Antibody recognition of an IS110 family transposase

An arginine on a helix marked this site on an IS110 family transposase from Enterobacterales, offering both a positive charge and a long stem to pack against. The binder was an antibody Fv, numbered sequentially along each chain. All structures and binding outcomes here were predicted, and none was measured.

Target: MCTLGIDVSKNKIDLCLLTAGPGGKKKHKVLTNEPAVARKVVDWLNAQKCVPESVTVVLEATGIYHENLAYGLHEAGVSVCMANPCRAREF

Starting binder: VH: EVQLQQSGPDLVKPGASVKISCKTSGYSISFYDVHWVKQSHGKSLEWIGGIDGYDDKTSYNQKFKDKATMTVDKSSSTGYMELRSLTSEDSAVYYCTRYIRLSPNGGYIAYWGQGTLVTVSS VL: DIQMTQTTSSLSASLGDRVTITCSASQGVSNYLNWYQQKPDGTVKLLIYYADNLNSGVPSRFSGSGSGTDYSLTISNLEPEDIATYYCQQDSSSPSTFGGGTKLEIK

The predicted pose of the binder on its target:
């Protein structure tokens, strides 16, 4: 099972993916927050071999910019939860 | 639960057309590709083509480009394939499928409809 | 077009046996090789994708292996519900193509 945290802002979303099991790899991606973004999230999950219906997505509950993404992911068959997103710290 | 429900069997005359429907549930058709596959009696599977549920972009097997037309209705989450100018060689079971892209280079079929039998009688 | 060959069209085996079904491509397919199970009633399911990835909900007795032009599907402990026809498919080059199928029967 894969777990995806998403930090949503007006113009972009930051993705943090934890792949299968304890000690799974963290993978990061930034996407433009545009109407097609939910489709691009699904495409990225598929490329990581994460089955969308078995992925849990955690969205940070901030502002209104996440509503279109949450609906889109739900329509794609992804489970969406509103909680603290997984955040990547990279330098 | 992901399901692809196809229209029932068709018995048609040579020269006619048939339009097969593929209703998706558990997801919106606009998020995935629909691929169509032909299986003639007791034979292997043939890929007919695919349509992107988001932008309607199509890709056809050259063998079928003059035989089949694929469309998608996003509002009803339903794909369609019309077969025209039917001959006995078109008698087959036709499957709609949900295709998953792994990369720009390829992918796989994740889910299959139950199949639609088309019989072209002389 | 890439031709996919399953040289064994029909195979009989006993319950509990280890069964291997092979699939050869006319040129390399870069692991874009998938395996499907078609039951006698016509229902089709994905077993293995991208050469060796087990699809969700498929029993762990199924496995895939291979690279380049030569690929295999293995069932490690044959069960009665495994009576089916098994197809390989390449999706590396358009048009996507399928092998001729291997019909598995239990004696």
């Amino acid at each position: 099972m894969c777990t995806l945290g998403i930090d949503v802002s007006k113009n972009k979303i930051d993705l943090c993916l934890l792949t299968a099991g304890p000690g799974g790899k963290k993978k990061h991606k930034v996407l433009t927050n545009e109407p097609a973004v939910a489709r691009k999230v699904v495409d990225w999950l598929n490329a990581q071999k994460c089955v969308p219906e078995s992925v849990t997505v955690v969205l940070e509950a901030t502002g209104i910019y996440h509503e279109n993404l949450a609906y889109g992911l739900h329509e794609a068959g992804v489970s969406v939860c509103m909680a603290n997103p997984c955040r990547a710290r990279e330098f | 639960e992901v399901q692809l429900q196809q229209s029932g069997p068709d018995l048609v005359k040579p020269g006619a057309s048939v339009k097969i429907s593929c209703k998706t549930s558990g997801y919106s058709i606009s998020f995935y590709d629909v691929h169509w596959v032909k299986q003639s009696h007791g034979k292997s599977l043939e890929w007919i083509g695919g349509i992107d549920g988001y932008d309607d972009k199509t890709s056809y097997n050259q063998k079928f480009k003059d035989k089949a037309t694929m469309t998608v209705d996003k509002s009803s989450s339903t794909g369609y394939m019309e077969l025209r100018s039917l001959t006995s060689e078109d008698s087959a079971v036709y499957y709609c499928t949900r295709y998953i892209r792994l990369s720009p280079n390829g992918g796989y079929i994740a889910y299959w409809g139950q199949g639609t039998l088309v019989t072209v009688s002389s | 077009d890439i031709q996919m060959t399953q040289t064994t069209s029909s195979l009989s085996a006993s319950l509990g046996d280890r069964v291997t079904i092979t699939c050869s491509a006319s040129q390399g397919v870069s692991n874009y090789l998938n395996w499907y199970q078609q039951k006698p009633d016509g229902t089709v399911k994905l077993l293995i994708y991208y050469a060796d990835n087990l699809n969700s909900g498929v029993p762990s007795r199924f496995s895939g292996s291979g690279s380049g032009t030569d690929y295999s599907l293995t069932i490690s402990n044959l069960e009665p519900e495994d009576i089916a026809t098994y197809y390989c498919q390449q999706d590396s080059s358009s048009p996507s193509t399928f092998g001729g199928g291997t019909k598995l029967e239990i004696k």

That arginine, target Arg39, initially formed salt bridges with VH Asp33 and Asp52. Nearby lay a helix bearing target Glu75 and Ala76, and a loop bearing target Lys49, Val51 and Glu53. Each trial mutated the incumbent, the best design so far.

The first trial changed VH glycine 26 to tyrosine and serine 30 to proline, in CDR-H1, where the originals grazed target Gly77 and Arg39 respectively. When introduced, the mutations impaired predicted binding. No reliable pose emerged, perhaps because both restricted the loop's backbone.

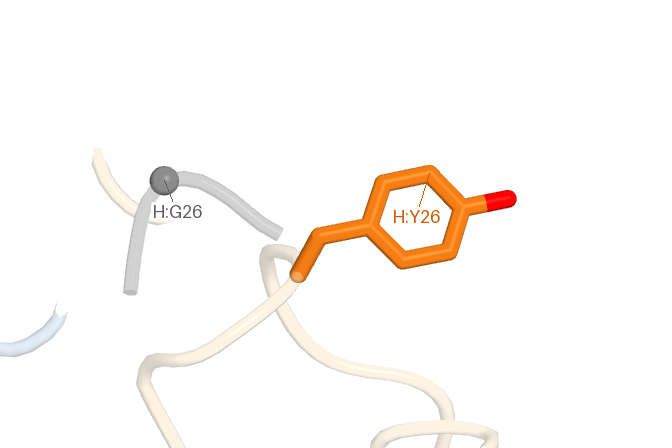
VH glycine 26 to tyrosine on the earlier pose, with the old side chain gray, the new orange, and no target residue (blue in other close-ups) near enough to draw. Dashes in these pictures mark polar contacts in a single prediction; the description keeps to bonds found in a majority of the models.

Trial 2 combined VH tyrosine 32 to phenylalanine, VH tyrosine 111 to lysine and VL tyrosine 49 to histidine. Tyr32 lay against target Val42 and hydrogen-bonded to the Ala76 backbone, Tyr111 brushed target Glu53, and VL Tyr49 met target Lys49. The change hurt modelled binding. The pose was uncertain, and removal of the Tyr32 hydroxyl was only one possible cause.

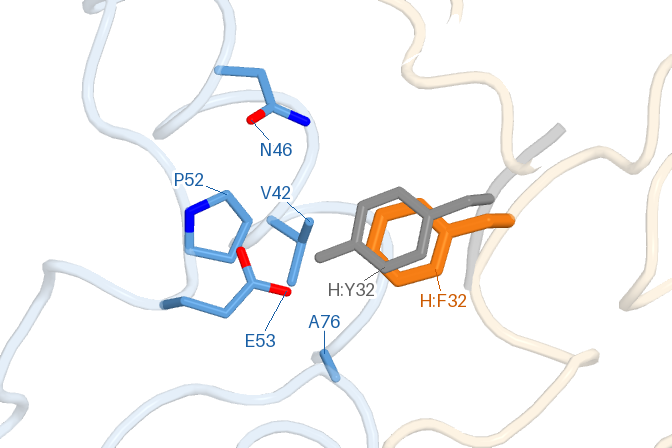
VH tyrosine 32 to phenylalanine, with target Val42 and Ala76.

Trial 3 changed VH tyrosine 54 to serine in CDR-H2, where the ring rested on target Ala36. Following this mutation, the complex showed impaired predicted binding. No dependable pose remained, and serine was probably too small to replace the ring's packing.

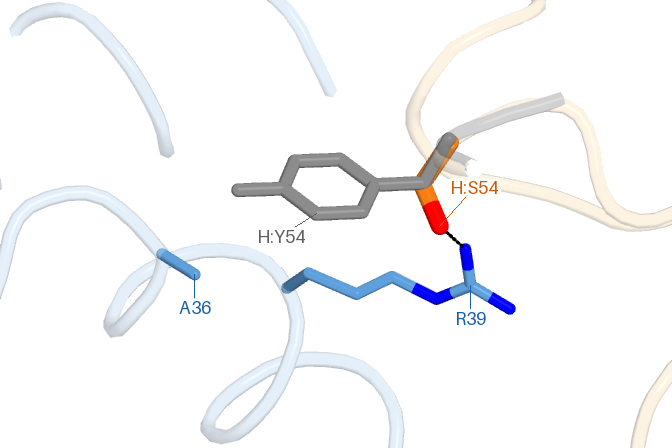
VH tyrosine 54 to serine, with target Ala36 and Arg39.

Trial 4 changed VH serine 28 to asparagine and VL tyrosine 49 to asparagine. The serine shared a backbone hydrogen bond with target Glu75, and the tyrosine lay along target Lys49. For this variant, binding was expected to decrease. Its placement was unresolved, though asparagine plausibly offered the lysine's stem too little nonpolar surface.

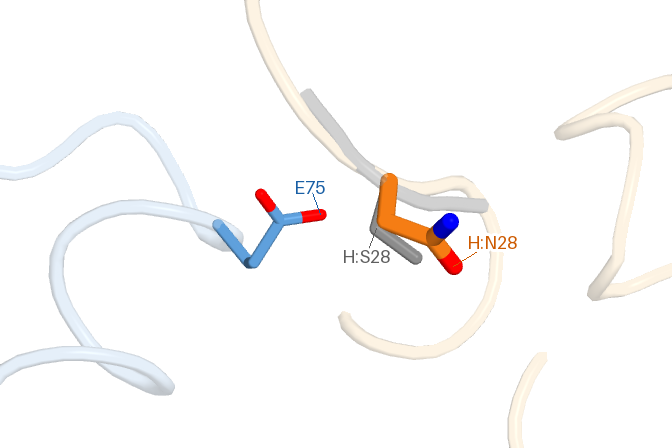
VH serine 28 to asparagine, with target Glu75.

Trial 5 changed VH phenylalanine 31 to tyrosine and arginine 98 to lysine. The ring nestled among target Ala38, Arg39, Gly72, Glu75 and Ala76, while the arginine paired with target Glu53. As a result of the mutations, predicted affinity fell. With no trustworthy pose, either a crowded hydroxyl or a poorer salt bridge could have been responsible.

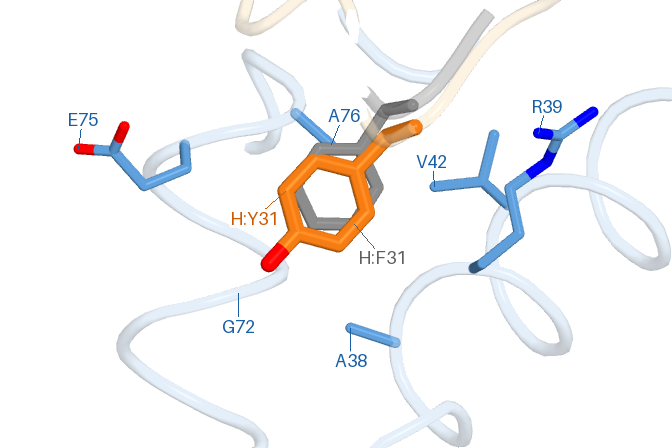
VH phenylalanine 31 to tyrosine, with target Ala38, Arg39, Gly72, Glu75 and Ala76.

Trial 6 changed VL tyrosine 49 to leucine, at the framework position against target Lys49. The mutation seemed to help predicted binding greatly, and the variant became the incumbent. Leucine kept the lysine contact. Elsewhere, VH Phe31 traded target Ala38 for Val42 and lost a backbone hydrogen bond to Arg39, VH Tyr54 settled on target Arg39, and VH Ile100 reached target Pro52. A compact hydrophobe apparently suited the lysine's stem and let the interface reseat.

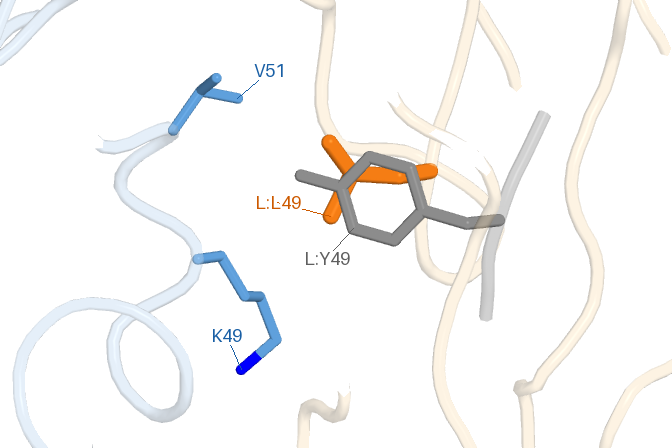
VL tyrosine 49 to leucine, with target Lys49 and Val51.

Trial 7 changed VH tyrosine 27 to serine, replacing a ring that skimmed target Glu53, Glu75, Ala76 and Gly77. Introduced into this binder, it severely impaired modelled binding. No firm pose was found. Such light contacts hardly explained the loss, so the ring may have supported CDR-H1 in this background.

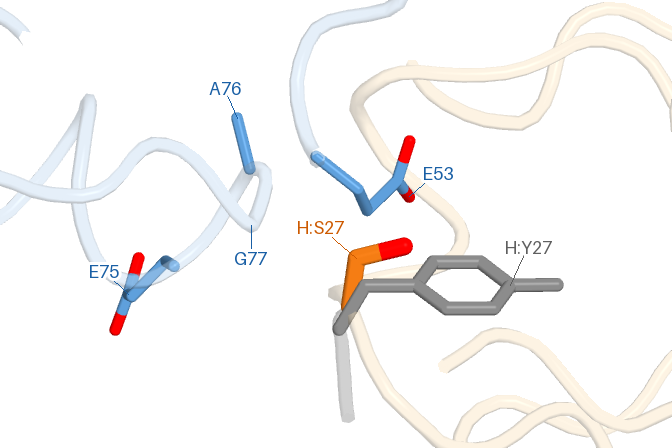
VH tyrosine 27 to serine, with target Glu53, Glu75, Ala76 and Gly77.

Trial 8 paired VH tyrosine 27 to serine with VL asparagine 53 to aspartate, whose original side chain touched target Lys49. The change hurt predicted binding badly. The pose was again uncertain, and an acid near the lysine evidently did not compensate for the serine.

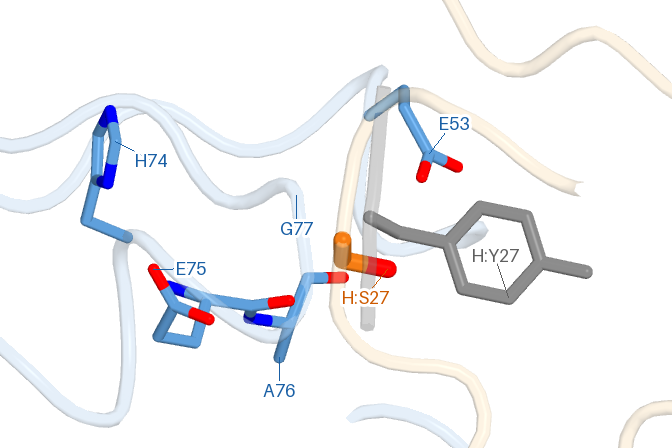
VH tyrosine 27 to serine on the earlier pose, with target Glu53, Glu75, Ala76 and Gly77.

Trial 9 changed VH arginine 101 to leucine and leucine 102 to methionine in CDR-H3. The arginine grazed target Asn46, and the leucine pressed on target Lys49. Following these mutations, modelled binding was weaker. Leu101 still grazed Asn46, but Met102 only brushed target Asn46, Ala47 and Lys49, suggesting a looser grip on the lysine.

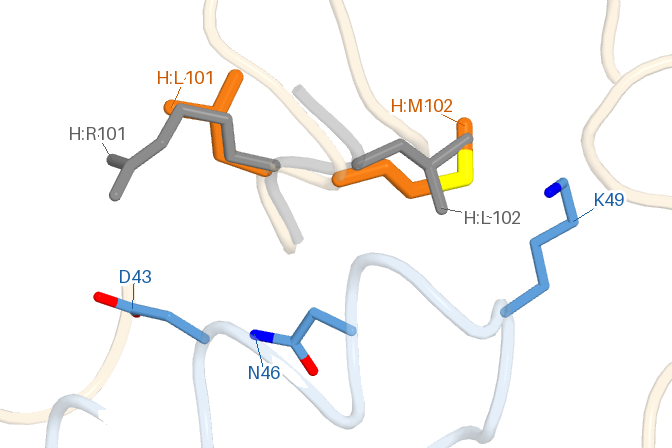
VH arginine 101 to leucine and leucine 102 to methionine, with target Asp43, Asn46 and Lys49.

Trial 10 changed VH serine 28 to proline and phenylalanine 31 to histidine, altering the backbone partner of target Glu75 and the ring between the target's helices. Binding was expected to fall far below the incumbent's. No credible pose emerged. Proline may have disrupted the backbone bond, or histidine may have been too polar for the pocket.

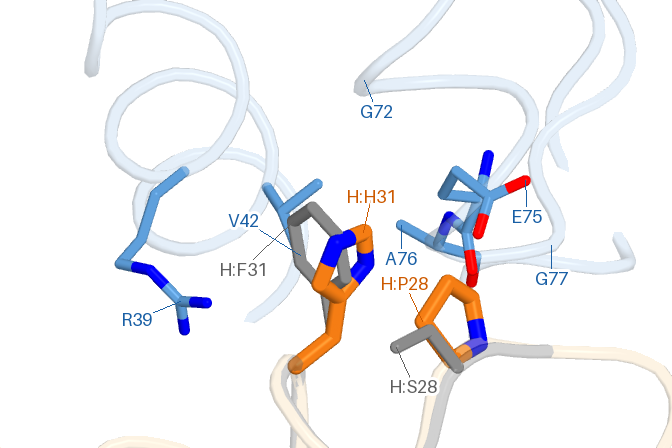
VH serine 28 to proline and phenylalanine 31 to histidine on the earlier pose, with target Arg39, Val42, Glu75 and Ala76.

Trial 11 changed VH tyrosine 54 to phenylalanine, proline 104 to glycine and tyrosine 108 to phenylalanine. The tyrosines lay on target Arg39 and Val51 respectively, while the proline made no lasting contact. As a result, predicted affinity decreased. Both rings kept their partners, but VH Ile100 lost target Pro52, possibly because glycine loosened CDR-H3.

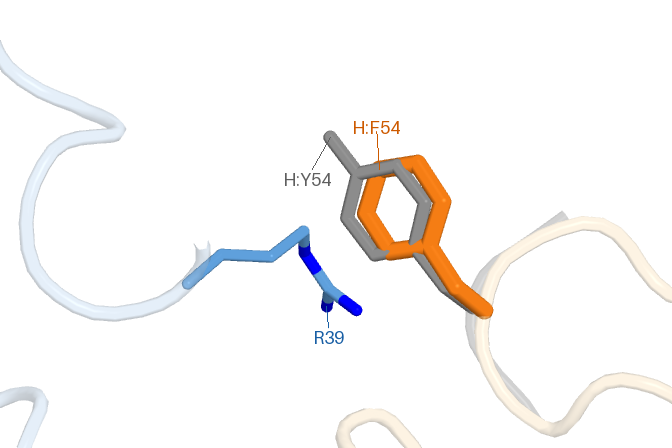
VH tyrosine 54 to phenylalanine, with target Arg39.

Trial 12 changed VL leucine 49 to aspartate, against target Lys49. The mutation seemed to hurt predicted binding severely. The pose became unreliable despite the complementary charge, implying that this position needed nonpolar packing.

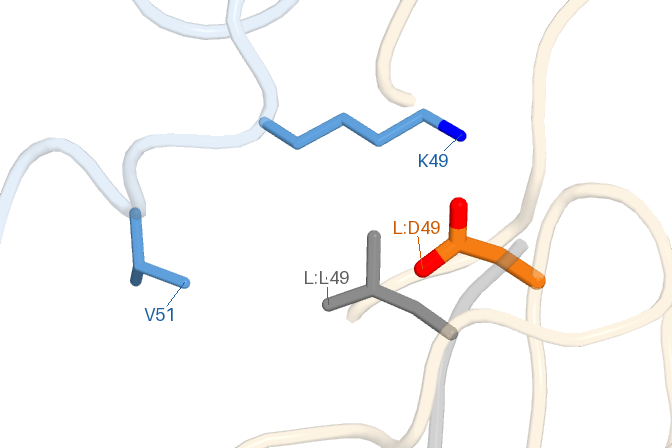
VL leucine 49 to aspartate, with target Lys49 and Val51.

Trial 13 changed VH tyrosine 54 to threonine and VL tyrosine 50 to tryptophan, replacing rings on target Arg39 and Lys49 respectively. Once introduced, the pair greatly impaired modelled binding. No pose was convincing. Losing the ring at VH 54 echoed trial 3, although tryptophan could also have crowded the lysine.

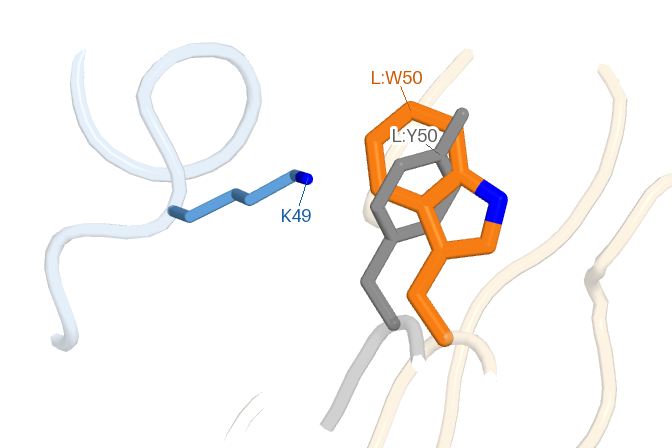
VL tyrosine 50 to tryptophan, with target Lys49.

Trial 14 changed VH aspartate 33 to tryptophan, tyrosine 54 to phenylalanine and alanine 110 to leucine. The tyrosine covered target Arg39, while neither the alanine nor, by now, the aspartate held a steady contact. The change helped predicted binding, and all three mutations were carried forward. Phe54 stayed on Arg39, Trp33 grazed it, and Leu110 packed against target Val51. VH Phe31 returned from target Val42 to Ala38, while VH Ser30 and Ile100 lost contacts. Added hydrophobic packing was a plausible reason, though no mutation was isolated.

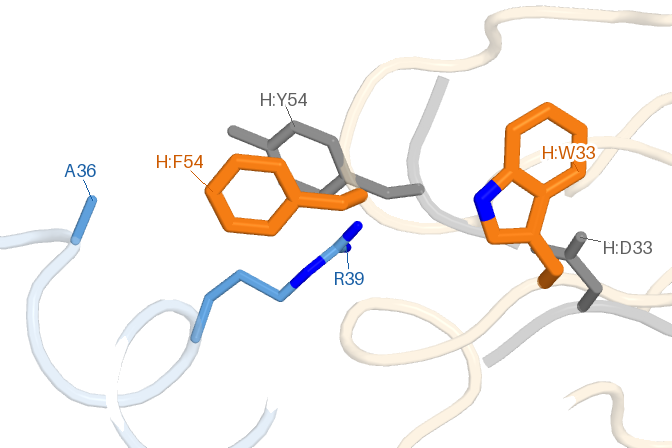
VH aspartate 33 to tryptophan and tyrosine 54 to phenylalanine, with target Ala36 and Arg39.

Trial 15 changed VH tyrosine 27 to serine, isoleucine 100 to phenylalanine and leucine 102 to glycine. The tyrosine skimmed the region around target Ala76, the isoleucine met target Asn46, and the leucine met target Lys49. Following these mutations, the complex showed much weaker predicted binding. Ser27 packed on Ala76 and Phe100 on Asn46 and Pro52, but Gly102 merely brushed target Ala47, and VH Tyr32 lost target Val42 and Pro52. Uncovering the lysine may have outweighed the new contacts.

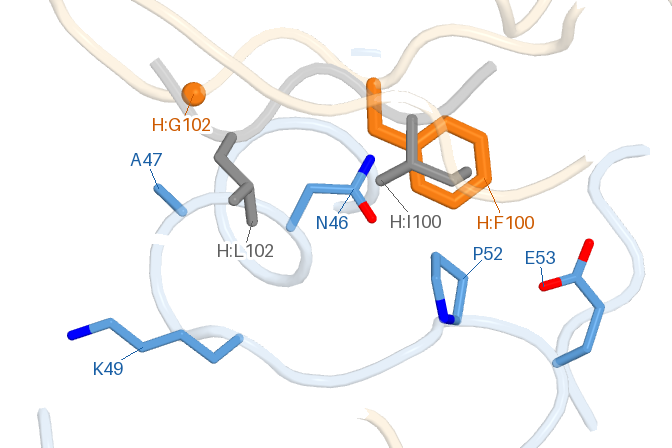
VH isoleucine 100 to phenylalanine and leucine 102 to glycine, with target Asn46, Ala47, Lys49 and Pro52.

Trial 16 changed VH phenylalanine 54 to tryptophan, VH leucine 102 to aspartate and VL tyrosine 50 to aspartate. The first lay on target Arg39 and the others on target Lys49. Binding was expected to stay about level, so the incumbent remained. Trp54 spanned target Ala36 and Arg39, and both aspartates formed salt bridges with Lys49, perhaps just repaying the packing they displaced.

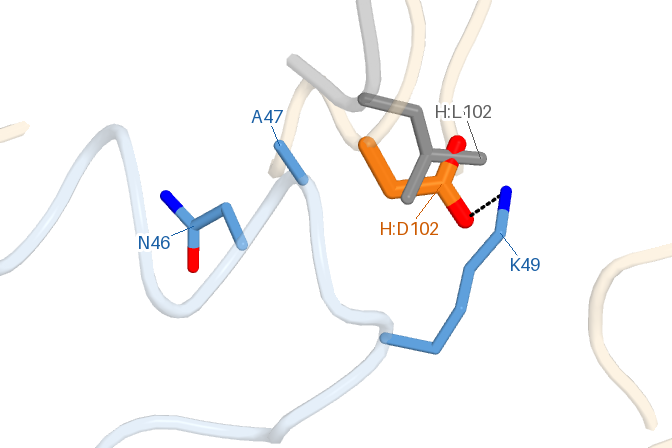
VH leucine 102 to aspartate, with target Asn46, Ala47 and Lys49.

Trial 17 changed VH tyrosine 27 to serine and tyrosine 111 to asparagine. Both rings lightly touched target Glu53, and Tyr27 also skimmed target Glu75, Ala76 and Gly77. As a result of the pair, predicted affinity increased, and both were kept. Ser27 hydrogen-bonded to the target Ala76 backbone, while Asn111 made no steady contact. VH Phe31 regained target Val42 and VL Asn53 regained target Lys49, as VH Val2 and Tyr32 lost packing. Given the serine's earlier losses, its value probably depended on the accompanying mutations.

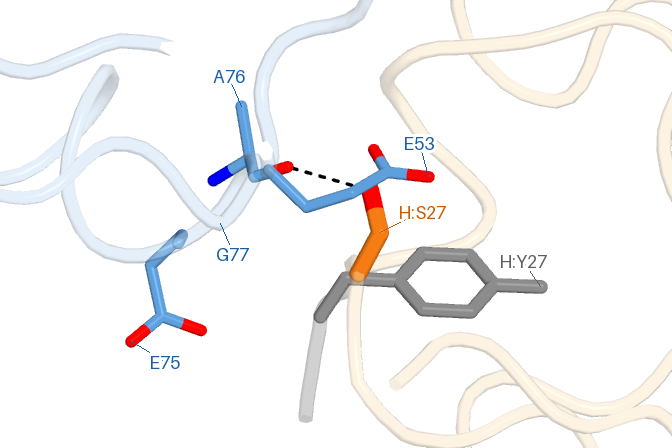
VH tyrosine 27 to serine, with target Glu53, Glu75, Ala76 and Gly77.

This variant was the best overall, with a confidently modelled interface and far better predicted binding than the start. It carried VL Leu49 with VH Ser27, Trp33, Phe54, Leu110 and Asn111.

Final binder: VH: EVQLQQSGPDLVKPGASVKISCKTSGSSISFYWVHWVKQSHGKSLEWIGGIDGFDDKTSYNQKFKDKATMTVDKSSSTGYMELRSLTSEDSAVYYCTRYIRLSPNGGYILNWGQGTLVTVSS VL: DIQMTQTTSSLSASLGDRVTITCSASQGVSNYLNWYQQKPDGTVKLLILYADNLNSGVPSRFSGSGSGTDYSLTISNLEPEDIATYYCQQDSSSPSTFGGGTKLEIK

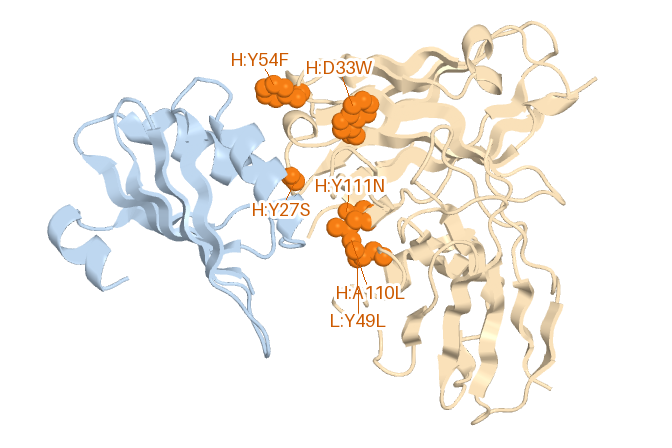
The final complex, with the target pale blue, the binder pale orange and side chains that differ from the start as orange spheres.

The predictions favored nonpolar packing on the target's basic side chains. Target Lys49 was best served by leucines at VL 49 and VH 102, and target Arg39 by an aromatic ring at VH 54, with VH Asp52 balancing its charge. The best design also kept VH Phe31 between the helices, VH Ser28 bonded to the target Glu75 backbone, VH Arg98 paired with target Glu53, and VH Ile100 and Leu110 against target Asn46 and Val51 respectively.

They disfavored aspartate at VL 49 and serine at VH 54 and, less certainly, prolines in CDR-H1, polar rings at VH 31 and glycines in CDR-H3. Extra salt bridges to target Lys49 brought no net predicted gain, and serine at VH 27 was favored only alongside VH Asn111 in the later background.